Designing a minibinder against an ssDNA binding protein

The surface this binder covered on its target, a single-stranded DNA binding protein, was a helical patch and the loops around it, with an exposed methionine among arginines, lysines and tyrosines. The 71-residue minibinder lay against it mainly through its second and third helices.

Target sequence: MFKNIQTIDNRIGARITELNPVYDSRKSFYGKAMVLEDGNTIALRSYDTIVAEIKDGKAEVYGTYSMTTMRHIKDFLYQNGFEVGTKKFIEKTYIKG

Starting binder: NNYPMGPPLSPEVEREVVRAFQMLLDQMIASGEARGMSEDDIIDKILDMIGPEYPDEDDDHIMKTVYDFLA

The two are predicted to dock like this:
Amino acid sequence: MFKNIQTIDNRIGARITELNPVYDSRKSFYGKAMVLEDGNTIALRSYDTIVAEIKDGKAEVYGTYSMTTMRHIKDFLYQNGFEVGTKKFIEKTYIKG
Amino acid sequence: NNYPMGPPLSPEVEREVVRAFQMLLDQMIASGEARGMSEDDIIDKILDMIGPEYPDEDDDHIMKTVYDFLA
Repeated sequence: MFKNIQTIDNRIGARITELNPVYDSRKSFYGKAMVLEDGNTIALRSYDTIVAEIKDGKAEVYGTYSMTTMRHIKDFLYQNGFEVGTKKFIEKTYIKG
Repeated sequence: NNYPMGPPLSPEVEREVVRAFQMLLDQMIASGEARGMSEDDIIDKILDMIGPEYPDEDDDHIMKTVYDFLA
């Protein structure tokens, strides 16, 4: 349930859908990974934190996150056609620095 | 994973990871924190505790070690 995010994003017309694993071996992320789509931007919420975005064909990961959040990030990137790999690869490739 | 990873964990690090997992799981059960959690939630929480203790190791190797132990 996207109560806090839905409240904020619904004011600007964002769409919120569940991210289901395709890259990861799990069968579900249990609603803990959500994709927020707002026109030009697709963002990933992992638990209660917006952790990544795709805008104008470019992906950005906002920081260094836990092992479990990295699972969500990898699927988010993979399903949108971006290269994935280890945590170190993701950090070097997608964190602006 | 399709990205080249560094070398696997050493046997000593593998044993340390397994021991830490066992200890943390036992602590969660003893405290009652594990009650009402799914198996995946428990594993996720423990992995998030172990990961920072090995900042120079690839998280994917740590996860593989834990899942191999649980298999």

Every structure and outcome here came from computational prediction, and none was confirmed by experiment. A script chose the substitutions, building each mutant on the running best, which at first was the starting binder.

The first mutant changed binder proline 52 to valine and aspartate 59 to methionine. Pro52, in helix 2, had no lasting target contact, while Asp59, in helix 3, touched target Met67 and formed a salt bridge with target Lys87. The resulting binder was predicted to grip less firmly than the running best and was dropped. It had no reliable placement, and neither substitution could be blamed separately.

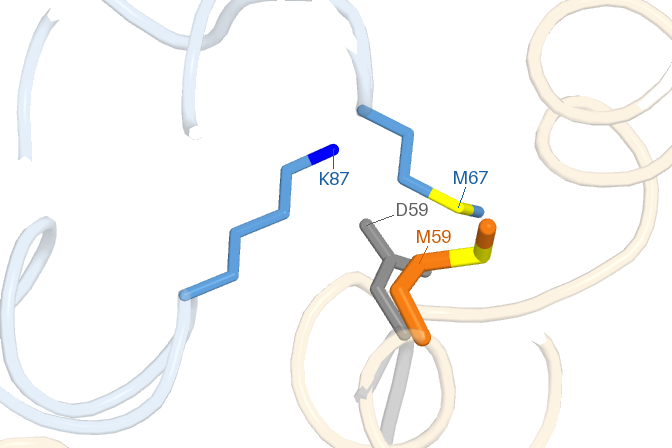
Aspartate 59 to methionine overlaid on the earlier pose, with the old side chain gray, the new one orange, and target Met67 and Lys87 blue. Only one of the repeated predictions is pictured each time, with dashes for its possible hydrogen bonds; the text follows the consensus of the predictions, so the two can differ.

Next came leucine 47 to methionine, at a helix 2 position resting against target Met67. Computed scoring placed it about level with the running best, so leucine stayed. Methionine touched the same partner, suggesting that either hydrophobic side chain could do the job. Elsewhere, binder Asp58 picked up target Thr86 and binder Asp48 lost its packing against target Thr68.

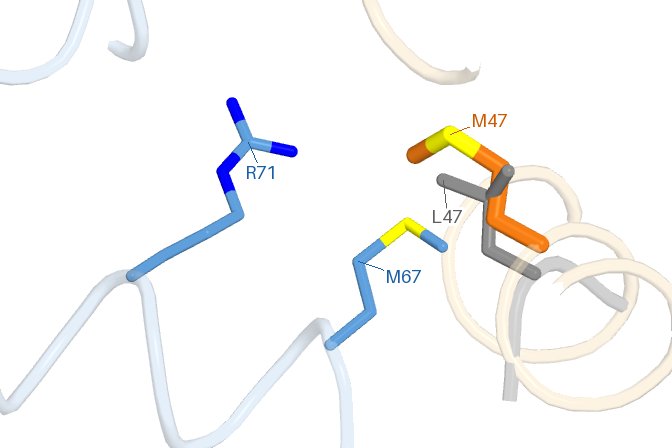
Leucine 47 to methionine, beside target Met67 and Arg71.

The same contact with target Met67 was altered by leucine 47 to lysine. This was a predicted loss for binding and was discarded. No dependable complex emerged. Since methionine had been tolerated, the likely trouble was a charge at a hydrophobic contact on an already positive surface.

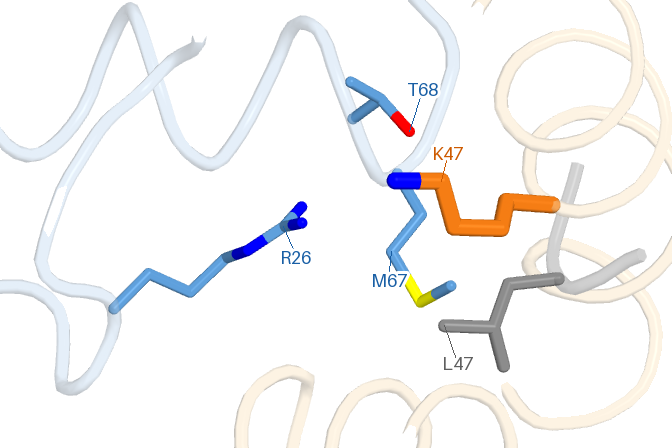
Leucine 47 to lysine, with target Arg26, Met67 and Thr68.

Aspartate 44 to glutamate changed a helix 2 residue that formed salt bridges with target Arg26 and Arg71 and touched target Thr68. Introducing it decreased the predicted affinity, and aspartate stayed. The binding arrangement became uncertain. Glutamate kept the charge but added a methylene, so the arginines probably needed the carboxylate at a particular distance.

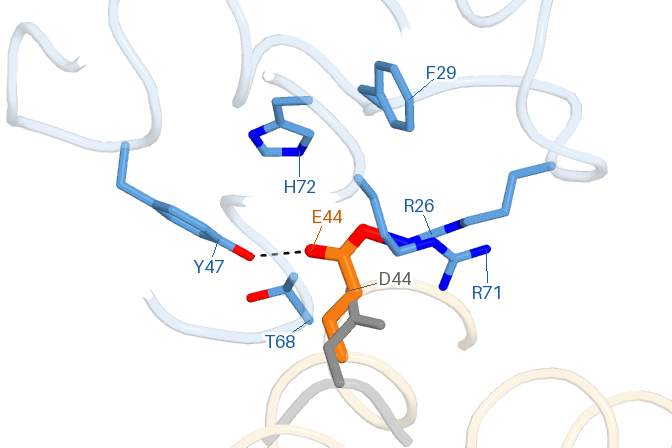
Aspartate 44 to glutamate, among target residues including Arg26, Thr68 and Arg71.

Another mutant combined tyrosine 3 to leucine with glycine 51 to phenylalanine. The binder's loop residue Tyr3 lay against target Phe89, and Gly51 in helix 2 only grazed target Met67. The prediction: a worse binder, which was not kept. It could not be placed with confidence. Losing an aromatic contact or crowding the glycine's position might each have contributed.

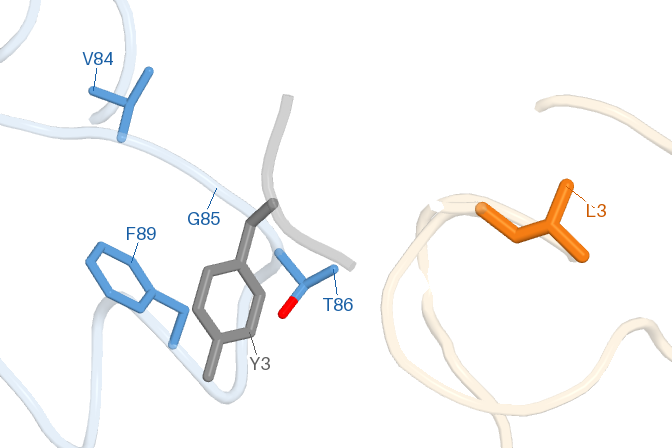
Tyrosine 3 to leucine on the earlier pose, near target Val84, Gly85, Thr86 and Phe89.

Methionine 28 to leucine fell in the binder's helix 1, at a position without consistent target contact. The mutant was expected to grip about as firmly as the running best and was not adopted. Leucine did not engage the target either, as seemed reasonable for a conservative swap outside the interface.

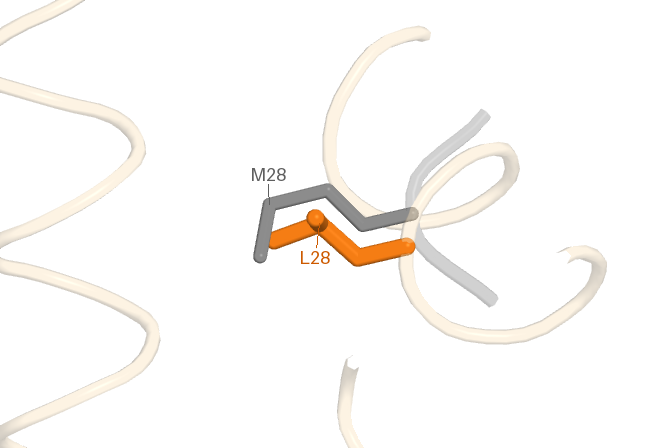
Methionine 28 to leucine, with no target residue close enough to draw.

Aspartate 40 to tryptophan replaced a helix 2 residue that nestled against target Arg26 and Tyr30, hydrogen bonding to both and pairing with the arginine's charge. Computed scoring put it below the running best, and it was rejected. No trustworthy pose was found. A bulky, neutral indole could not maintain the salt bridge and may also have been too large.

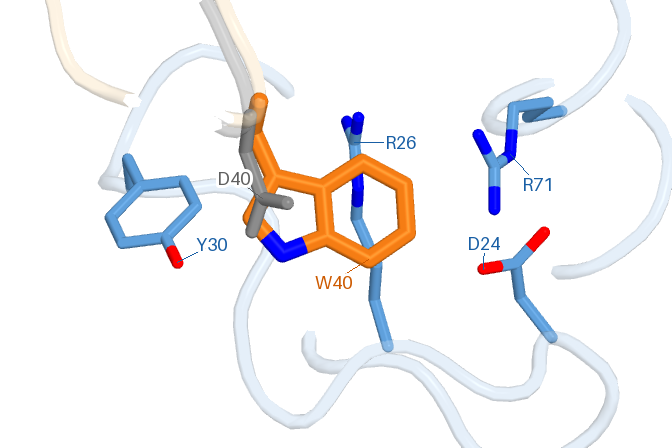
Aspartate 40 to tryptophan on the earlier pose, with target Asp24, Arg26, Tyr30 and Arg71.

Glutamate 53 to methionine then arrived with aspartate 59 to methionine. Binder Glu53, in helix 2, had no regular partner, and Asp59 still met target Met67 and Lys87. The pair was a large predicted gain for binding and became the running best. Met53 made no stable contact, but Met59 settled among target Met67, Met70, Lys74 and Lys87, while binder Asp40 lost a backbone hydrogen bond to target Arg26. Those methionines and the lysines' hydrocarbon stems plausibly offered a hydrophobic niche, although this mutant alone could not divide the credit.

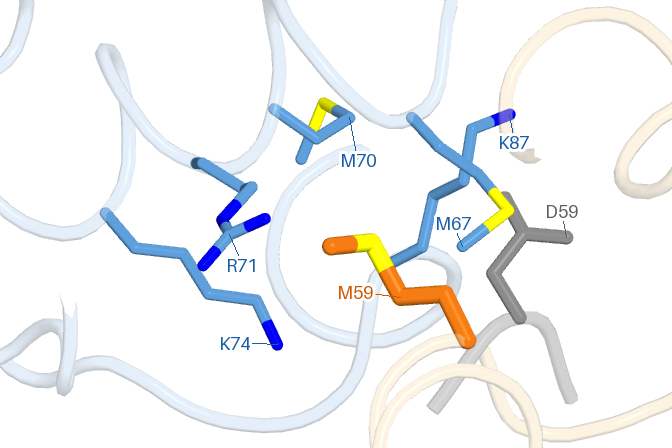
Aspartate 59 to methionine, with target Met67, Met70, Arg71, Lys74 and Lys87.

On that background came methionine 63 to arginine and tyrosine 67 to proline, both in helix 3. Binder Met63 leaned on target Met67 and Arg71, and binder Tyr67 hydrogen bonded to target Arg26 and Arg71. Introducing both sharply decreased the predicted affinity, and neither was kept. The complex was left poorly defined. Arginine may have repelled target Arg71, and proline may have disrupted the helix besides removing the hydrogen bonds.

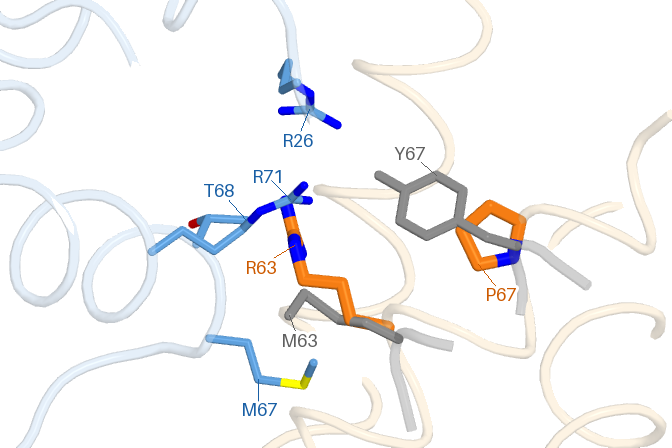
Methionine 63 to arginine and tyrosine 67 to proline on the earlier pose, with target Arg26, Met67, Thr68 and Arg71.

Tyrosine 67 to valine changed only the binder residue that hydrogen bonded to those arginines. The modelled result: a worse binder, so tyrosine remained. Valine merely brushed target Arg26, probably missing tyrosine's reach and hydroxyl. Binder Met59 traded target Lys87 for Arg71, and binder Asp60 met target Tyr23 and approached the like-charged Asp24. Binder Asp40 and Asp48 also lost packing against target Arg26 and Thr68, respectively.

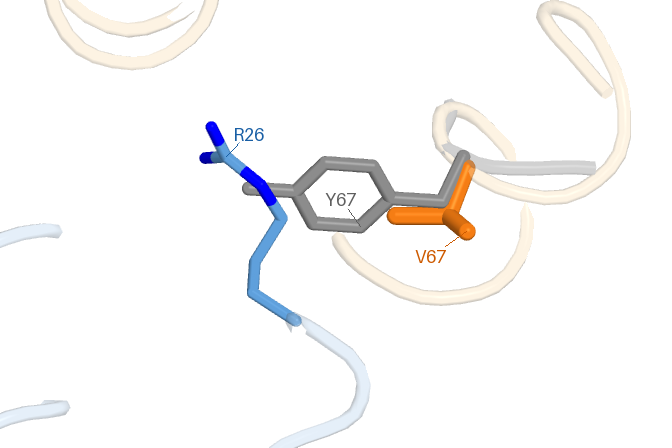
Tyrosine 67 to valine near target Arg26, with the old binder laid onto the new pose.

Methionine 59 to aspartate restored the original residue where the binder touched target Met67, Met70, Lys74 and Lys87, leaving Met53 in place. This binder was predicted to grip far less firmly and was set aside. The pose shifted, and aspartate regained the Lys87 salt bridge and touched Met67 but missed Met70 and Lys74. That isolated a contribution from Met59, whose broader packing apparently outweighed the charge pair.

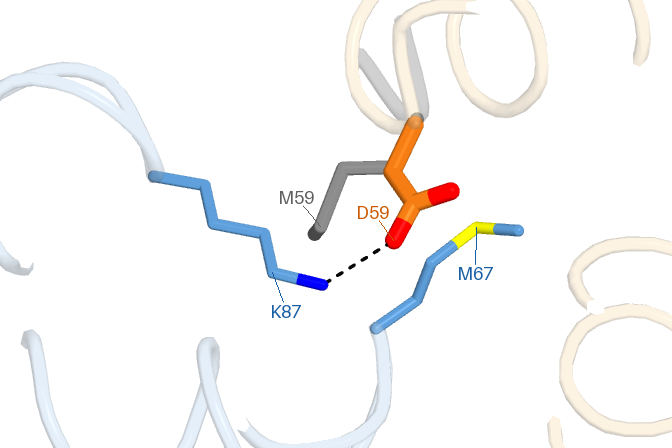
Methionine 59 to aspartate near target Met67 and Lys87, with the old binder laid onto the new pose.

Aspartate 48 to lysine involved a helix 2 residue that touched target Ser66 and Thr68, hydrogen bonding to the target backbone at Met67 and Thr68 and to the threonine's side chain. Computed scoring placed it far below the running best, which stood. No convincing placement remained. Lysine could not accept hydrogen bonds from backbone amides, and its charge probably suited this surface poorly.

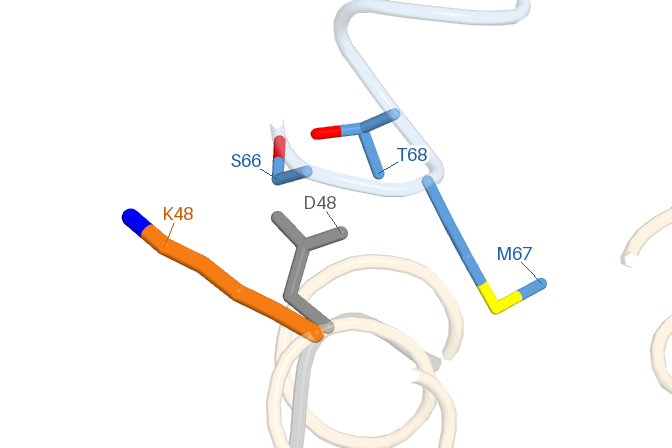
Aspartate 48 to lysine on the earlier pose, with target Ser66, Met67 and Thr68.

Proline 52 to valine was then tried alone, the binder's proline still lacking a persistent target contact. It was a large predicted gain for binding and was carried forward. Valine found no steady partner either, so contacts did not explain the result; relieving a proline's strain on helix 2 was one possibility. This design differed from the unsuccessful first mutant only in having Met53 instead of glutamate, so position 53 also mattered, at least in this combination.

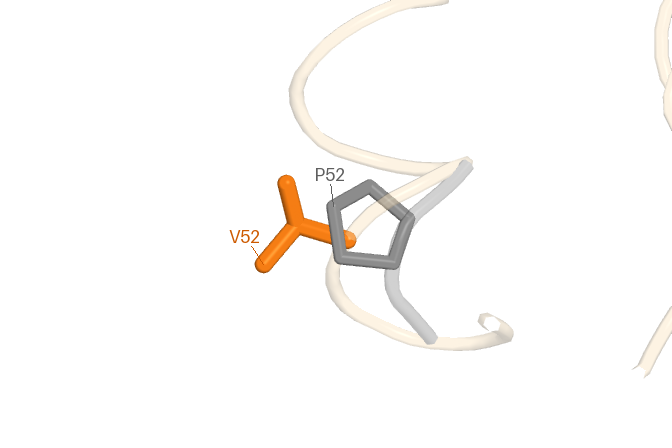
Proline 52 to valine, with no target residue within drawing distance.

Aspartate 60 to methionine replaced the helix 3 residue that formed a salt bridge with target Lys74. Introducing it greatly decreased the computed affinity, and it was discarded. The binder had no well-defined position afterward. Loss of the charge pair was the likely cause, and the swap that had helped at position 59 did not transfer next door.

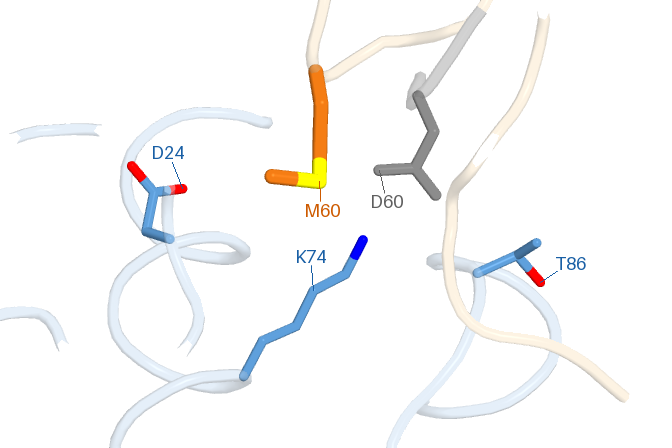
Aspartate 60 to methionine, with target Asp24, Lys74 and Thr86.

Histidine 61 to tryptophan changed a helix 3 residue with no sustained target contact. The prediction: a better binder, which became the running best. Tryptophan also stayed off the target, though binder Tyr3 gained contact with target Tyr23. The effect was presumably indirect, perhaps through the binder's own packing.

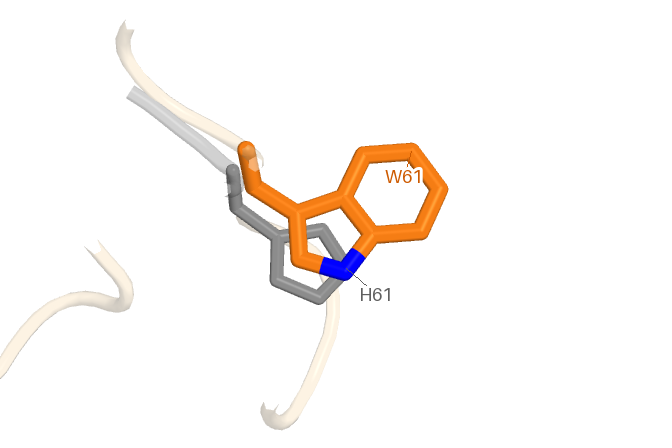
Histidine 61 to tryptophan, with no target residue near enough to show.

Aspartate 48 to serine returned to the binder residue that touched target Ser66 and hydrogen bonded to target Met67 and Thr68. The mutant was expected to grip much less firmly and was dropped. Its docking was uncertain. Serine was polar but shorter and uncharged, and probably could not reproduce the carboxylate's hydrogen bond network.

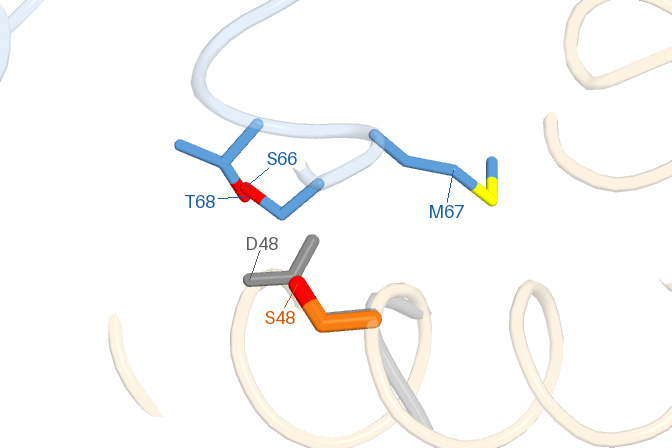
Aspartate 48 to serine on the earlier pose, beside target Ser66, Met67 and Thr68.

Tyrosine 3 to arginine altered the binder loop residue now resting on target Tyr23. Computed scoring put it roughly level with the running best, and tyrosine was retained. Arginine kept that contact and added a hydrogen bond to the Tyr23 backbone, a reminder that an extra bond need not improve a prediction.

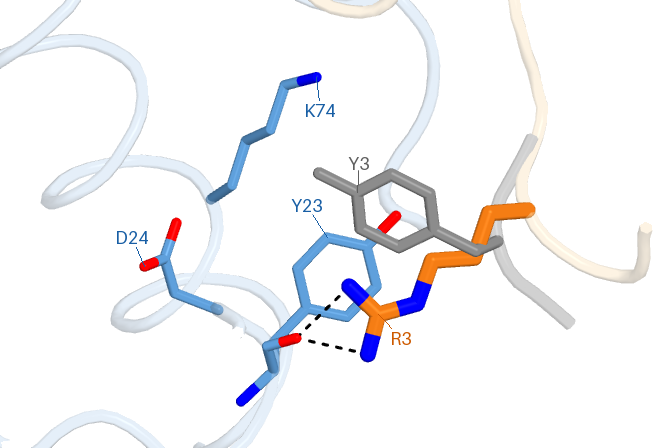
Tyrosine 3 to arginine, with target Tyr23, Asp24 and Lys74.

Proline 55 to threonine lay in the loop between binder helices 2 and 3, where proline had no regular target contact. It was a large predicted loss for binding and was rejected. No reliable pose resulted, and contacts offered no explanation. Proline's rigidity may have helped hold the two helices in register.

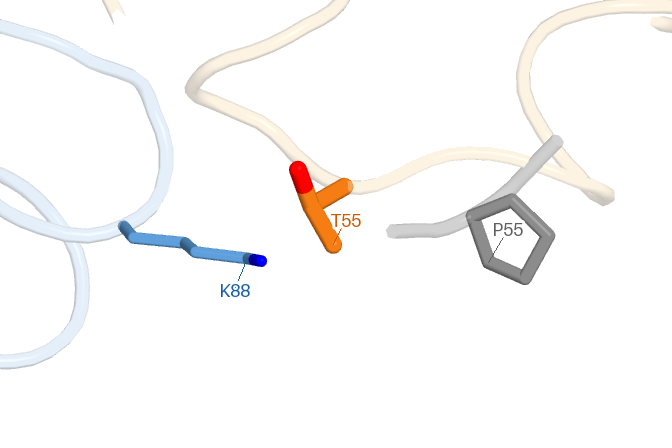
Proline 55 to threonine on the earlier pose, near target Lys88.

Aspartate 48 to valine was paired with aspartate 58 to phenylalanine. Binder Asp48 held its hydrogen bonds to target Met67 and Thr68, while the loop residue Asp58 only skimmed target Thr86. Introducing them steeply decreased the predicted affinity, and both were discarded. The complex could not be modelled confidently. Earlier results made position 48 the likelier culprit, but the two effects were not separated.

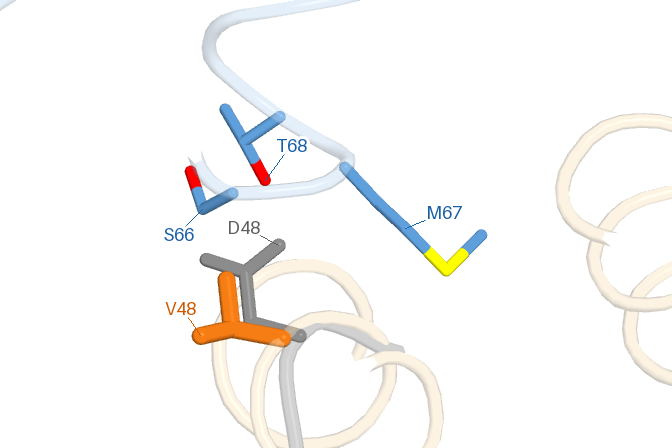
Aspartate 48 to valine on the earlier pose, with target Ser66, Met67 and Thr68.

The best design overall carried proline 52 to valine, glutamate 53 to methionine, aspartate 59 to methionine and histidine 61 to tryptophan. It had a confidently modelled interface and was predicted to bind far better than the starting binder.

Final binder: NNYPMGPPLSPEVEREVVRAFQMLLDQMIASGEARGMSEDDIIDKILDMIGVMYPDEDMDWIMKTVYDFLA

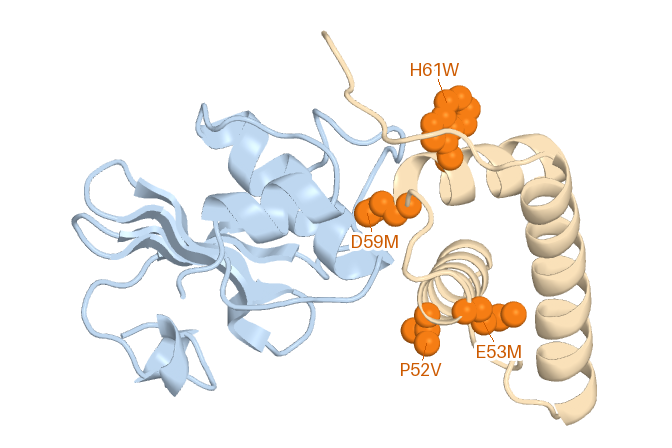
The whole final complex, with the target pale blue, the binder pale orange, and side chains that differ from the start as orange spheres.

For this target, the predictions favored precisely placed acidic groups around a hydrophobic center. Binder Asp40 engaged target Arg26 and Tyr30, Asp44 bridged target Arg26 and Arg71, Asp48 held the target backbone at Met67 and Thr68, and Asp60 paired with target Lys74. Every mutant that replaced one of these aspartates fared worse, even with glutamate at position 44. Binder position 67 did best with tyrosine, whose hydroxyl could reach the target arginines.

In the center, the predictions favored nonpolar side chains around target Met67: leucine or methionine at binder position 47, and methionine at 59, alongside Met53. Binder Ile62 and Met63 completed that patch, though neither was tested alone. Outside the interface they favored Val52 together with Met53, tryptophan at 61 and the original proline at 55, probably through effects on the binder's shape. The things to avoid were positive charges in the heart of the interface, changes to the size or charge of the anchoring aspartates, and the assumption that a residue without target contacts was free to change.